Changing a minibinder against an alkylhydroperoxidase

The target is an alkylhydroperoxidase from a Rhodospirillaceae bacterium.

Target sequence: MSKFSWIETVDRADAGPELLEAFGEVCRGDGSVHNMYQAFATRPDLLILADRFYRELLHNPRRSLEDWLQELVATHVAILCGCKYARDNHGTNFVLLLGDEKRGWAILEALEAGRMPESVDARIAAIITYTEKLTLHPAEMAEGDVAALRAVDLNDAQIFEVNQVAANFSYWARMLNGLGLTTLGEAIGTYEGET

Starting binder sequence: MTEEDKKALFALIRLFHRNGLFNKRVQEIYQKFLKKYRDDDYDFDEDDKKDFKYLKKKFDKNKKKLSGDSSFSVVSFQASSLFSSLL

The two are predicted to dock like this:
Amino acid sequence: MSKFSWIETVDRADAGPELLEAFGEVCRGDGSVHNMYQAFATRPDLLILADRFYRELLHNPRRSLEDWLQELVATHVAILCGCKYARDNHGTNFVLLLGDEKRGWAILEALEAGRMPESVDARIAAIITYTEKLTLHPAEMAEGDVAALRAVDLNDAQIFEVNQVAANFSYWARMLNGLGLTTLGEAIGTYEGET
Amino acid sequence: MTEEDKKALFALIRLFHRNGLFNKRVQEIYQKFLKKYRDDDYDFDEDDKKDFKYLKKKFDKNKKKLSGDSSFSVVSFQASSLFSSLL
Repeated sequence: MSKFSWIETVDRADAGPELLEAFGEVCRGDGSVHNMYQAFATRPDLLILADRFYRELLHNPRRSLEDWLQELVATHVAILCGCKYARDNHGTNFVLLLGDEKRGWAILEALEAGRMPESVDARIAAIITYTEKLTLHPAEMAEGDVAALRAVDLNDAQIFEVNQVAANFSYWARMLNGLGLTTLGEAIGTYEGET
Repeated sequence: MTEEDKKALFALIRLFHRNGLFNKRVQEIYQKFLKKYRDDDYDFDEDDKKDFKYLKKKFDKNKKKLSGDSSFSVVSFQASSLFSSLL
């Protein structure tokens, strides 16, 4: 029985050839495998695809959003979904990448309390508003929601990336919460997209 | 710790994070000092001194890797001042 998952996980040391190869592609620099990746034991093919999509979305030099802003969107989704795993990891990344610890912490505190942070400009506020609606009320999205992002000078590439980061972390939050995955024994906020 | 010491500490930790050196020990050190920063609690104890010695050893061990980071010169200068002041 796994201590960090409601379903069976396979440790790297016990992995068969296909899963071992997939773990090799997604492991940390020290060779360890994130707890959440070990839950893909029966579908190493899905592990590779899910990890690659995440890496291309957040860590490809083609990204049109600042790295701290992507992490803010990810963390906000995790907060909204009640996903401690993603919140702890990506909140740490957000604050570190922002480079202003008091401001970063204050932004996260406000989001945890369900309030709009005071220390954000109109651009960040619009992204927070869009992310919240998309995450909690996807059936209510309308063209005006995209227009609000254009009104704060996001272009279509940036709008698409806000949408995709929010959607991708809704996927992760559902997987993590739905399978009872935790960070037991892991470092938090390792920012492991850089390989 | 002075404001400059705090800025130097967080700059060093950000350098580690950016370069794949943010392990569990560094993460725990970060969280402790982030809490101290929030609470304006700058008293040092023997555990804090041990943590700074660990960060210094990690920095010294990884200088070659870190020297490729564009912020290395500034962070290295600030870190040297931090370690001289606190160790």

Every structure and effect described here comes from computational prediction, and none is measured.

The first step is Leu34Phe, in helix 2 of the binder. The starting design has no reliably modelled pose, so Leu34 has no assignable partners. The change is predicted to be deleterious. The larger aromatic side chain leaves the pose just as uncertain, and no contacts are available to explain the drop.

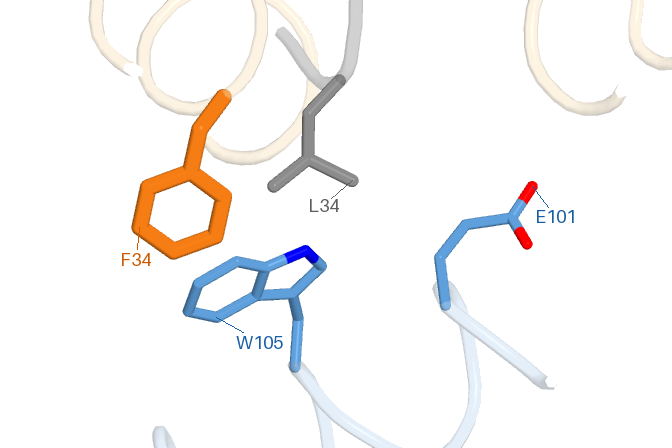
Leu34Phe near target Glu101 and Trp105, with the old side chain in gray, the new one in orange and target residues in blue. Each close-up shows one of several predicted models, with close polar atoms joined by dashes; the description keeps to bonds found in a majority of the models.

The next step combines Phe10Met and Arg14Tyr in helix 1 with Lys24Arg in helix 2, again at positions without known partners. This variant ranks lower than the start. Its placement is still unresolved, and the three effects cannot be separated.

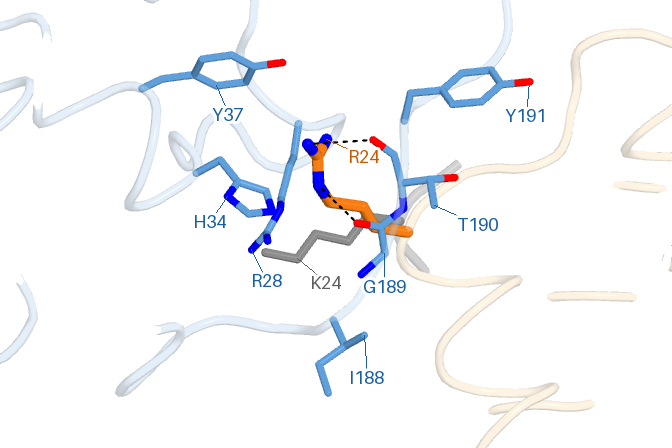
Lys24Arg near target Arg28 and Ile188 to Tyr191, with the old binder laid onto the new pose.

His17Phe replaces a polar ring in helix 1 that likewise has no defined contacts. Predicted binding is greatly improved, and the variant becomes the parent sequence. The binder now has a credible pose, with Phe17 resting against target Asn93, Leu96 and Leu97. The two leucines offer a hydrophobic patch, and a phenyl ring can probably cover it without the cost of burying histidine's polar nitrogens.

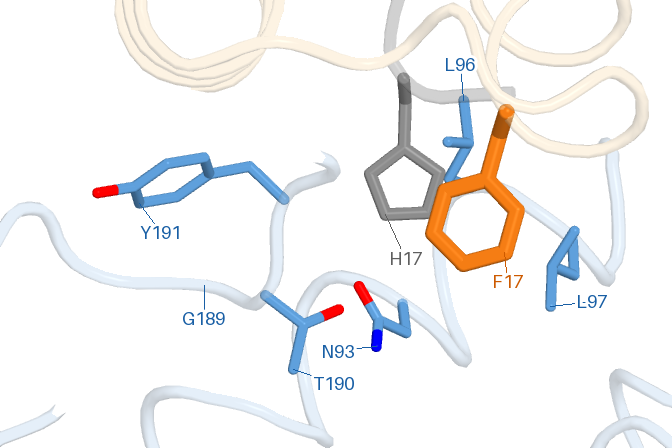
His17Phe beside target Asn93, Leu96, Leu97 and Tyr191.

Tyr30Trp alters a helix 2 residue that lies against target Thr92 and Leu96 and hydrogen bonds to the backbone of both. The change is computed to be strongly unfavorable. The model can no longer place the binder with confidence. Tryptophan is bulkier and lacks the hydroxyl, so it plausibly spoils both the fit and the hydrogen bonding.

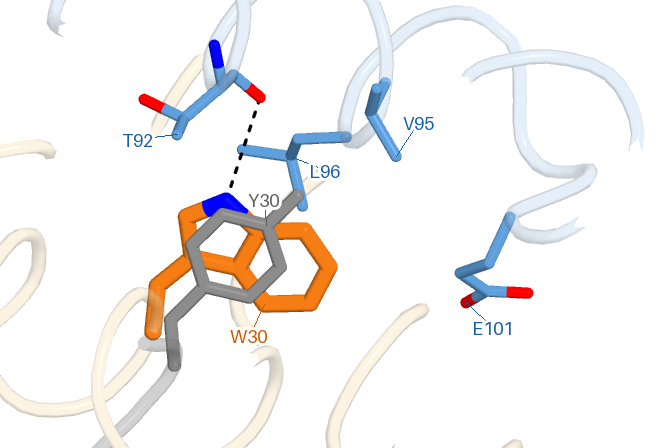
Tyr30Trp with target Thr92, Val95, Leu96 and Glu101.

Leu34Tyr and Tyr37Gln in helix 2 are joined by Lys58Tyr in helix 3. In the parent sequence, Leu34 touches target Glu101 and Trp105, Tyr37 touches Glu101 and Lys102, and Lys58 forms a salt bridge with Glu194. The set is predicted to be highly damaging, and no dependable pose survives. No single change can be blamed, although this result and Leu34Phe both suggest that position 34 accommodates rings poorly.

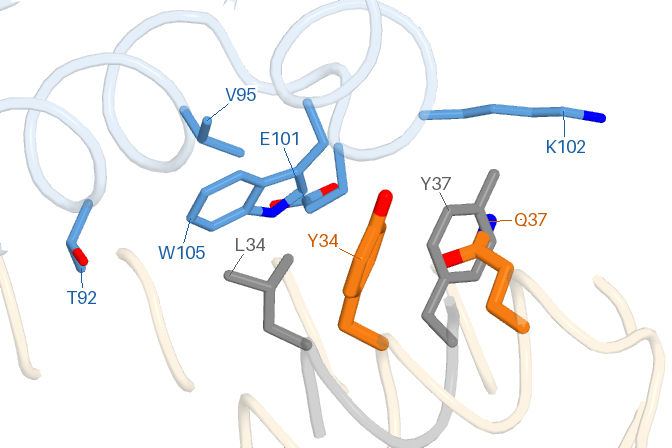
Leu34Tyr and Tyr37Gln facing target Val95, Glu101, Lys102 and Trp105.

Gln27Glu puts a charge on a helix 2 residue that hydrogen bonds to the backbone of target Ile188 and contacts Tyr191. Predicted binding is reduced. Glu27 stays against Tyr191 and hydrogen bonds to it, but the backbone bond disappears. Elsewhere, binder Arg14 gains a salt bridge to target Glu101, while binder Asn23 loses its hold on Glu194. A likely explanation is that glutamine's amide can donate a hydrogen bond to a backbone carbonyl, which a carboxylate cannot do.

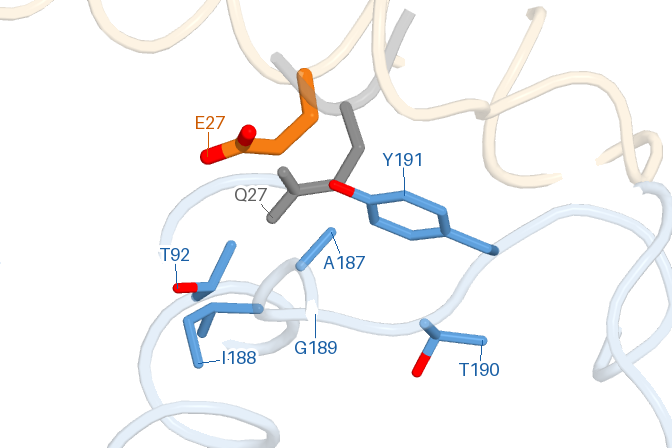
Gln27Glu beside target Thr92 and the loop from Ala187 to Tyr191.

Arg14Met, Gln27Ile and Tyr37Trp come together in the following step. Arg14 hydrogen bonds to the backbone of target Leu96 and lies over Leu96 and Leu97, Gln27 bonds to the Ile188 backbone, and Tyr37 meets Glu101 and Lys102. The variant ranks far lower, and its pose is uncertain. Methionine and isoleucine cannot replace those side-chain hydrogen bonds, which may matter, though the larger ring at 37 could also contribute.

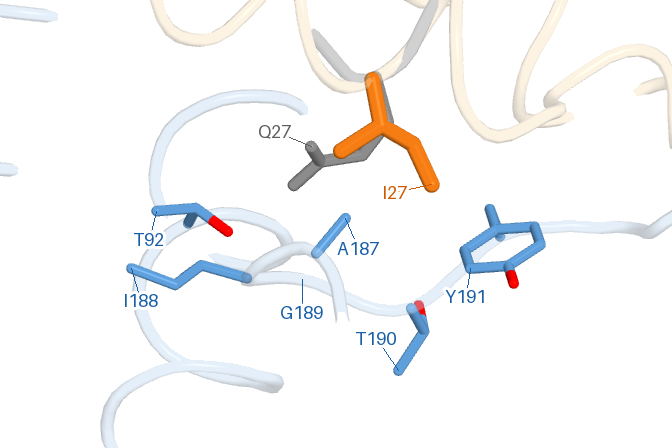
Gln27Ile near target Ile188 to Tyr191, with the variant laid onto the earlier design's pose.

Arg18Lys keeps the positive charge at a helix 1 position that forms a salt bridge with target Asp67, contacts Leu97 and hydrogen bonds to its backbone. This is predicted to be deleterious. Lys18 only grazes Leu97, both polar links are gone, and the binder shifts, with its Ile13 leaving target Leu96. Arginine's broad guanidinium group can probably engage two partners at once more easily than lysine's single amine.

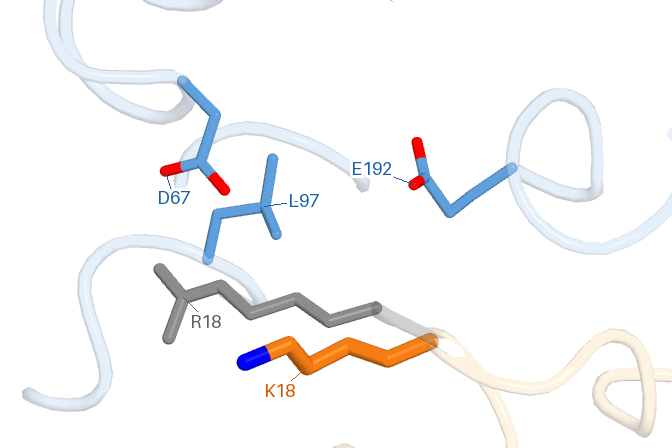
Arg18Lys with target Asp67, Leu97 and Glu192.

The next changes are Phe10Tyr, Lys24Phe and Arg38Met. Phe10 sits against target Glu101 and Lys24 against Tyr191, while Arg38, in helix 2, leans on Trp105 and pairs with Glu109. Together they are computed to be very unfavorable. With no trustworthy pose to inspect, it is unclear whether the added hydroxyl, the new ring or the methionine is responsible.

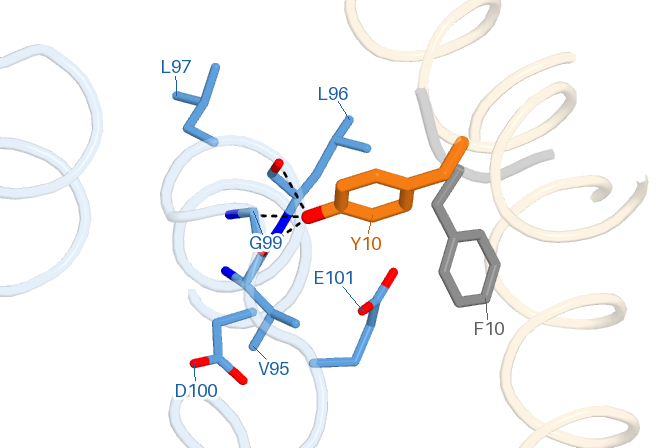
Phe10Tyr near target Val95 to Leu97 and Gly99 to Glu101.

Arg38Leu changes only the arginine that touches target Trp105 and Glu109. It is predicted to be highly advantageous and is carried into the parent sequence. Leu38 gives up the salt bridge and nestles against Lys102 and Trp105. Binder Leu34 trades Trp105 for Val95, and binder Arg14 gains a salt bridge with Glu101. A compact, branched side chain seems to suit the indole and the lysine's hydrocarbon stem, whereas an exposed ion pair may be worth little. The lost charge alone is therefore unlikely to explain the preceding step.

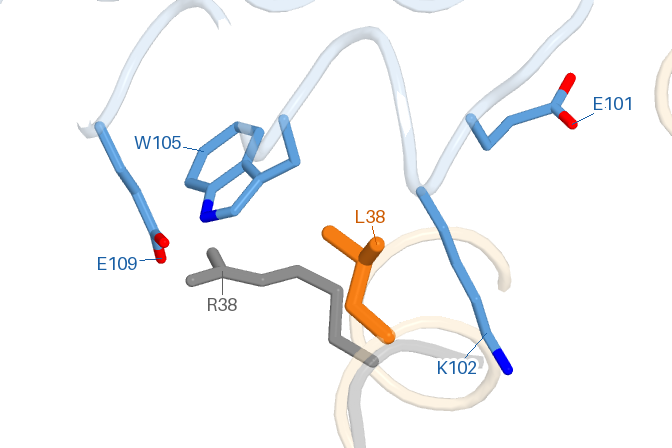
Arg38Leu among target Glu101, Lys102, Trp105 and Glu109.

Arg14Lys, Phe17Trp and Gln27Arg form the next step. Arg14 now links the target's Leu96 backbone and Glu101, Phe17 covers Asn93, Leu96 and Leu97, and Gln27 engages Ile188 and Gly189. Predicted binding is sharply reduced, and the pose becomes unreliable. Lysine offers fewer hydrogen bond donors and the other two replacements need more room, so any of them might disturb the fit.

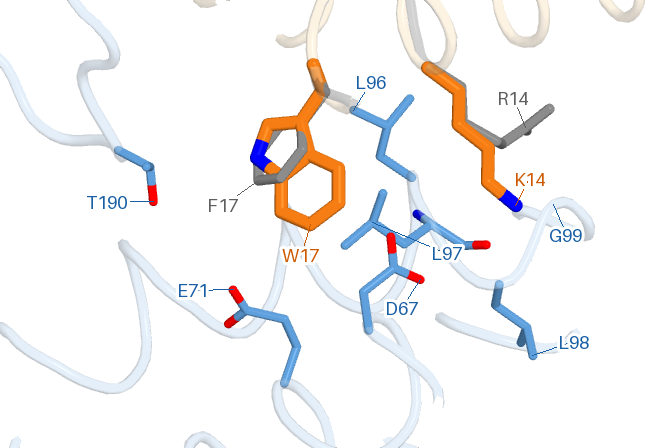
Phe17Trp and Arg14Lys near target Asp67, Leu96 and Leu97, with the variant laid onto the earlier design's pose.

Lys58Phe replaces the helix 3 lysine that pairs with target Glu194. The variant ranks lower. Phe58 finds no lasting partner, and the binder also loses the contact of Ile13 with target Leu96 and the bond from Gln27 to the Ile188 backbone. A hydrophobic ring appears to offer nothing here in exchange for the lysine, and it may unsettle the rest of the interface indirectly.

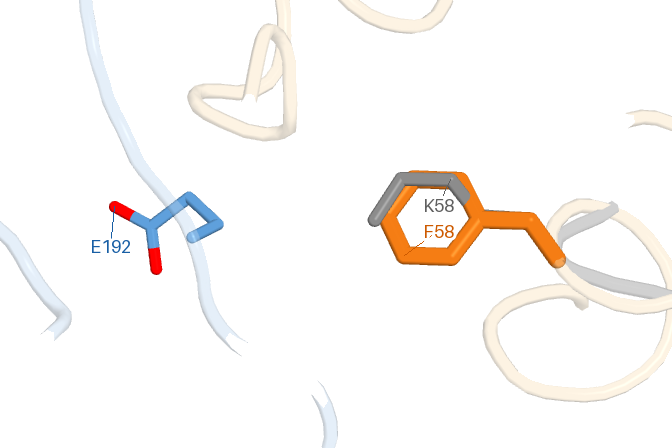
Lys58Phe near target Glu192, with the old binder laid onto the new pose.

Lys6Tyr in helix 1, Lys50Glu in helix 3 and Leu86Asn in helix 4 all replace residues with no persistent target contact. The combination is predicted to be beneficial, and all three enter the parent sequence. The new residues also stay clear of the target. Binder Tyr30 gains a hydrogen bond to target Glu101 and loses the one to the Thr92 backbone. These contacts do not explain the gain, and no individual change can take the credit.

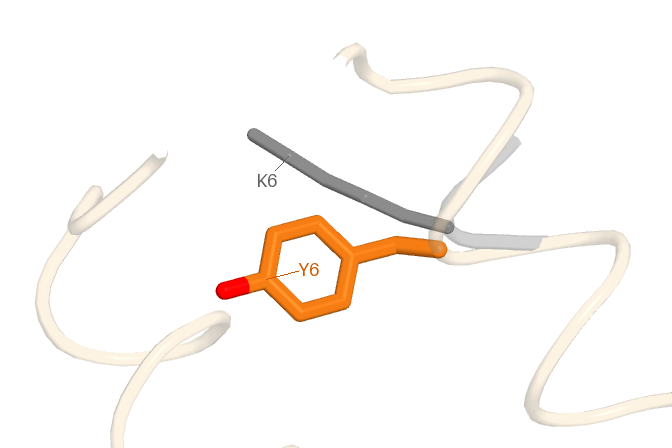
Lys6Tyr, with no target residue close enough to be drawn.

Arg18Lys returns, accompanied by Arg25Glu and Gln31Phe in helix 2. Arg18 holds target Asp67 and Leu97, Arg25 has no regular partner, and Gln31 hydrogen bonds to the Ile188 backbone. The trio is predicted to be severely damaging, leaving the binder without a convincing placement. Lys18 is already unfavorable alone, and removing the amide at 31 may add to the harm, though the charge reversal at 25 cannot be ruled out.

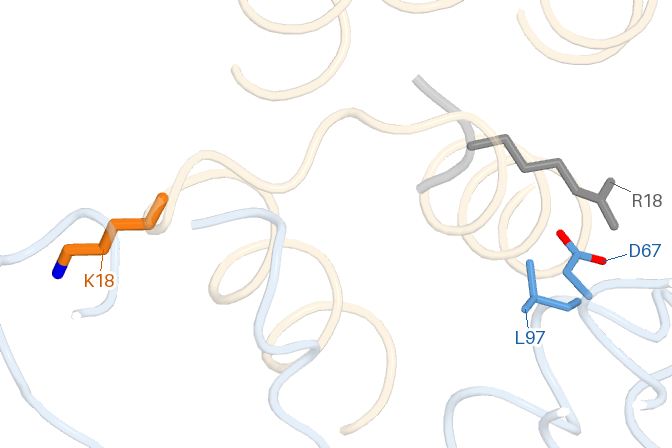
Arg18Lys near target Asp67 and Leu97, with the variant laid onto the earlier design's pose.

Leu9Ile in helix 1 and Val74Glu in helix 4 are combined with Lys58Phe. None of the three old residues consistently touches the target in the current parent sequence, including Lys58. The result is computed to be unfavorable. The replacements make no stable contacts either, and the hydrogen bond from binder Tyr30 to target Glu101 is lost. The cause is unclear, but with no salt bridge to lose at 58, an indirect effect on the binder's fold is possible.

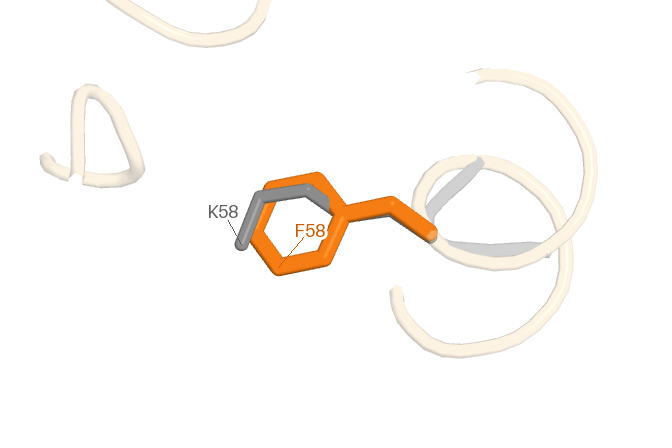
Lys58Phe, with the old binder laid onto the new pose and no target residue near enough to draw.

Phe10Thr, Ile13Trp and Leu38Phe alter three packing residues: Phe10 on target Glu101, Ile13 on Leu96, and Leu38 on Lys102 and Trp105. This design ranks much lower and has no well-defined pose. Shrinking one side chain while enlarging two probably disrupts the match between the surfaces, although their separate effects are unknown.

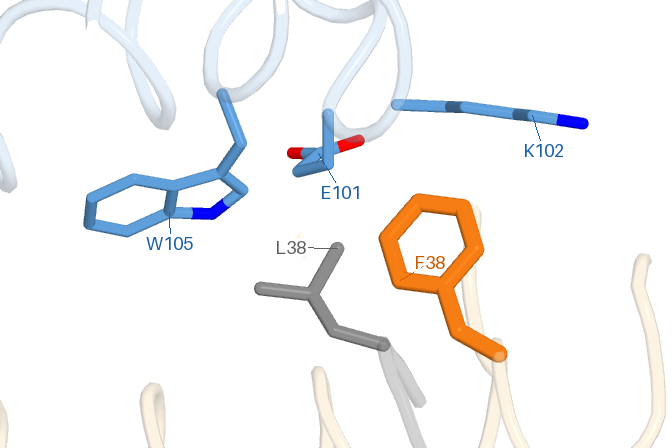
Leu38Phe with target Glu101, Lys102 and Trp105.

Arg18Lys is tested alone in the current parent sequence, where Arg18 still pairs with target Asp67 and both contacts and hydrogen bonds to Leu97. Predicted binding is reduced. This time Lys18 keeps the salt bridge and the Leu97 contact, but not the backbone hydrogen bond, and binder Tyr30 loses its bond to target Glu101. The backbone bond is missing in both single-change tests, which suggests that charge alone cannot replace this arginine.

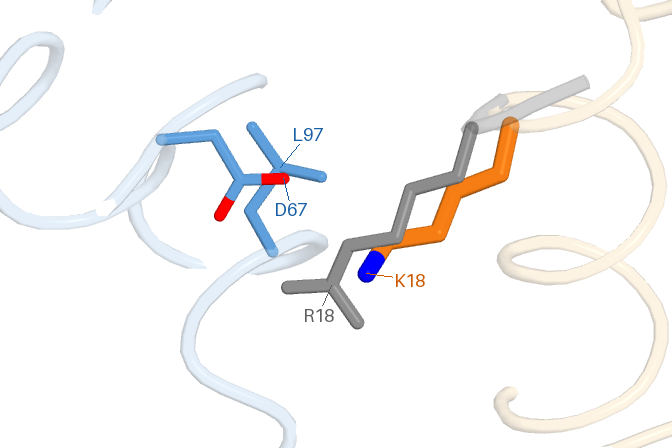
Arg18Lys beside target Asp67 and Leu97.

The best design carries Lys6Tyr, His17Phe, Arg38Leu, Lys50Glu and Leu86Asn. It ranks far higher than the start and has a confidently predicted interface.

Final binder sequence: MTEEDYKALFALIRLFFRNGLFNKRVQEIYQKFLKKYLDDDYDFDEDDKEDFKYLKKKFDKNKKKLSGDSSFSVVSFQASSLFSSNL

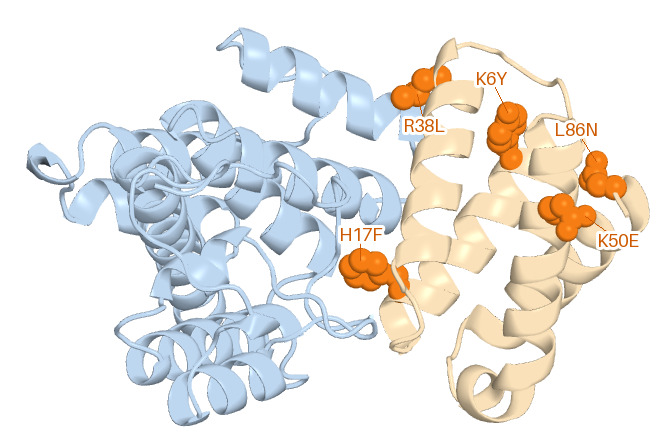
The whole final complex, with the target in pale blue, the binder in pale orange and the side chains that differ from the start as orange spheres.

The predictions favor a binder whose first two helices cover target Leu96 and Leu97 and extend to Glu101, Lys102 and Trp105. Phenylalanine at binder position 17 suits the leucine patch, supported by Ile13 and Phe22. Leucine at 38 suits target Lys102 and Trp105, with binder Leu34, Tyr37 and Phe10 packing around target Glu101 and binder Asp40 pairing with Lys102.

Around this packing, the predictions favor side chains that hydrogen bond to the target's backbone. Binder Arg18 joins the Leu97 backbone to Asp67, while Arg14 and Tyr30 each join the Leu96 backbone to Glu101. Gln27 and Gln31 supply neutral amides for the target's loop at Gly189 and Ile188.

Single changes argue against lysine at 18, glutamate at 27, tryptophan at 30 and phenylalanine at 34 or 58. Larger rings at 13, 17, 37 and 38 also fare poorly, but only in combinations, so that warning is less certain. Overall, the predictions favor closely fitting hydrophobic side chains and preserved backbone hydrogen bonds over added bulk.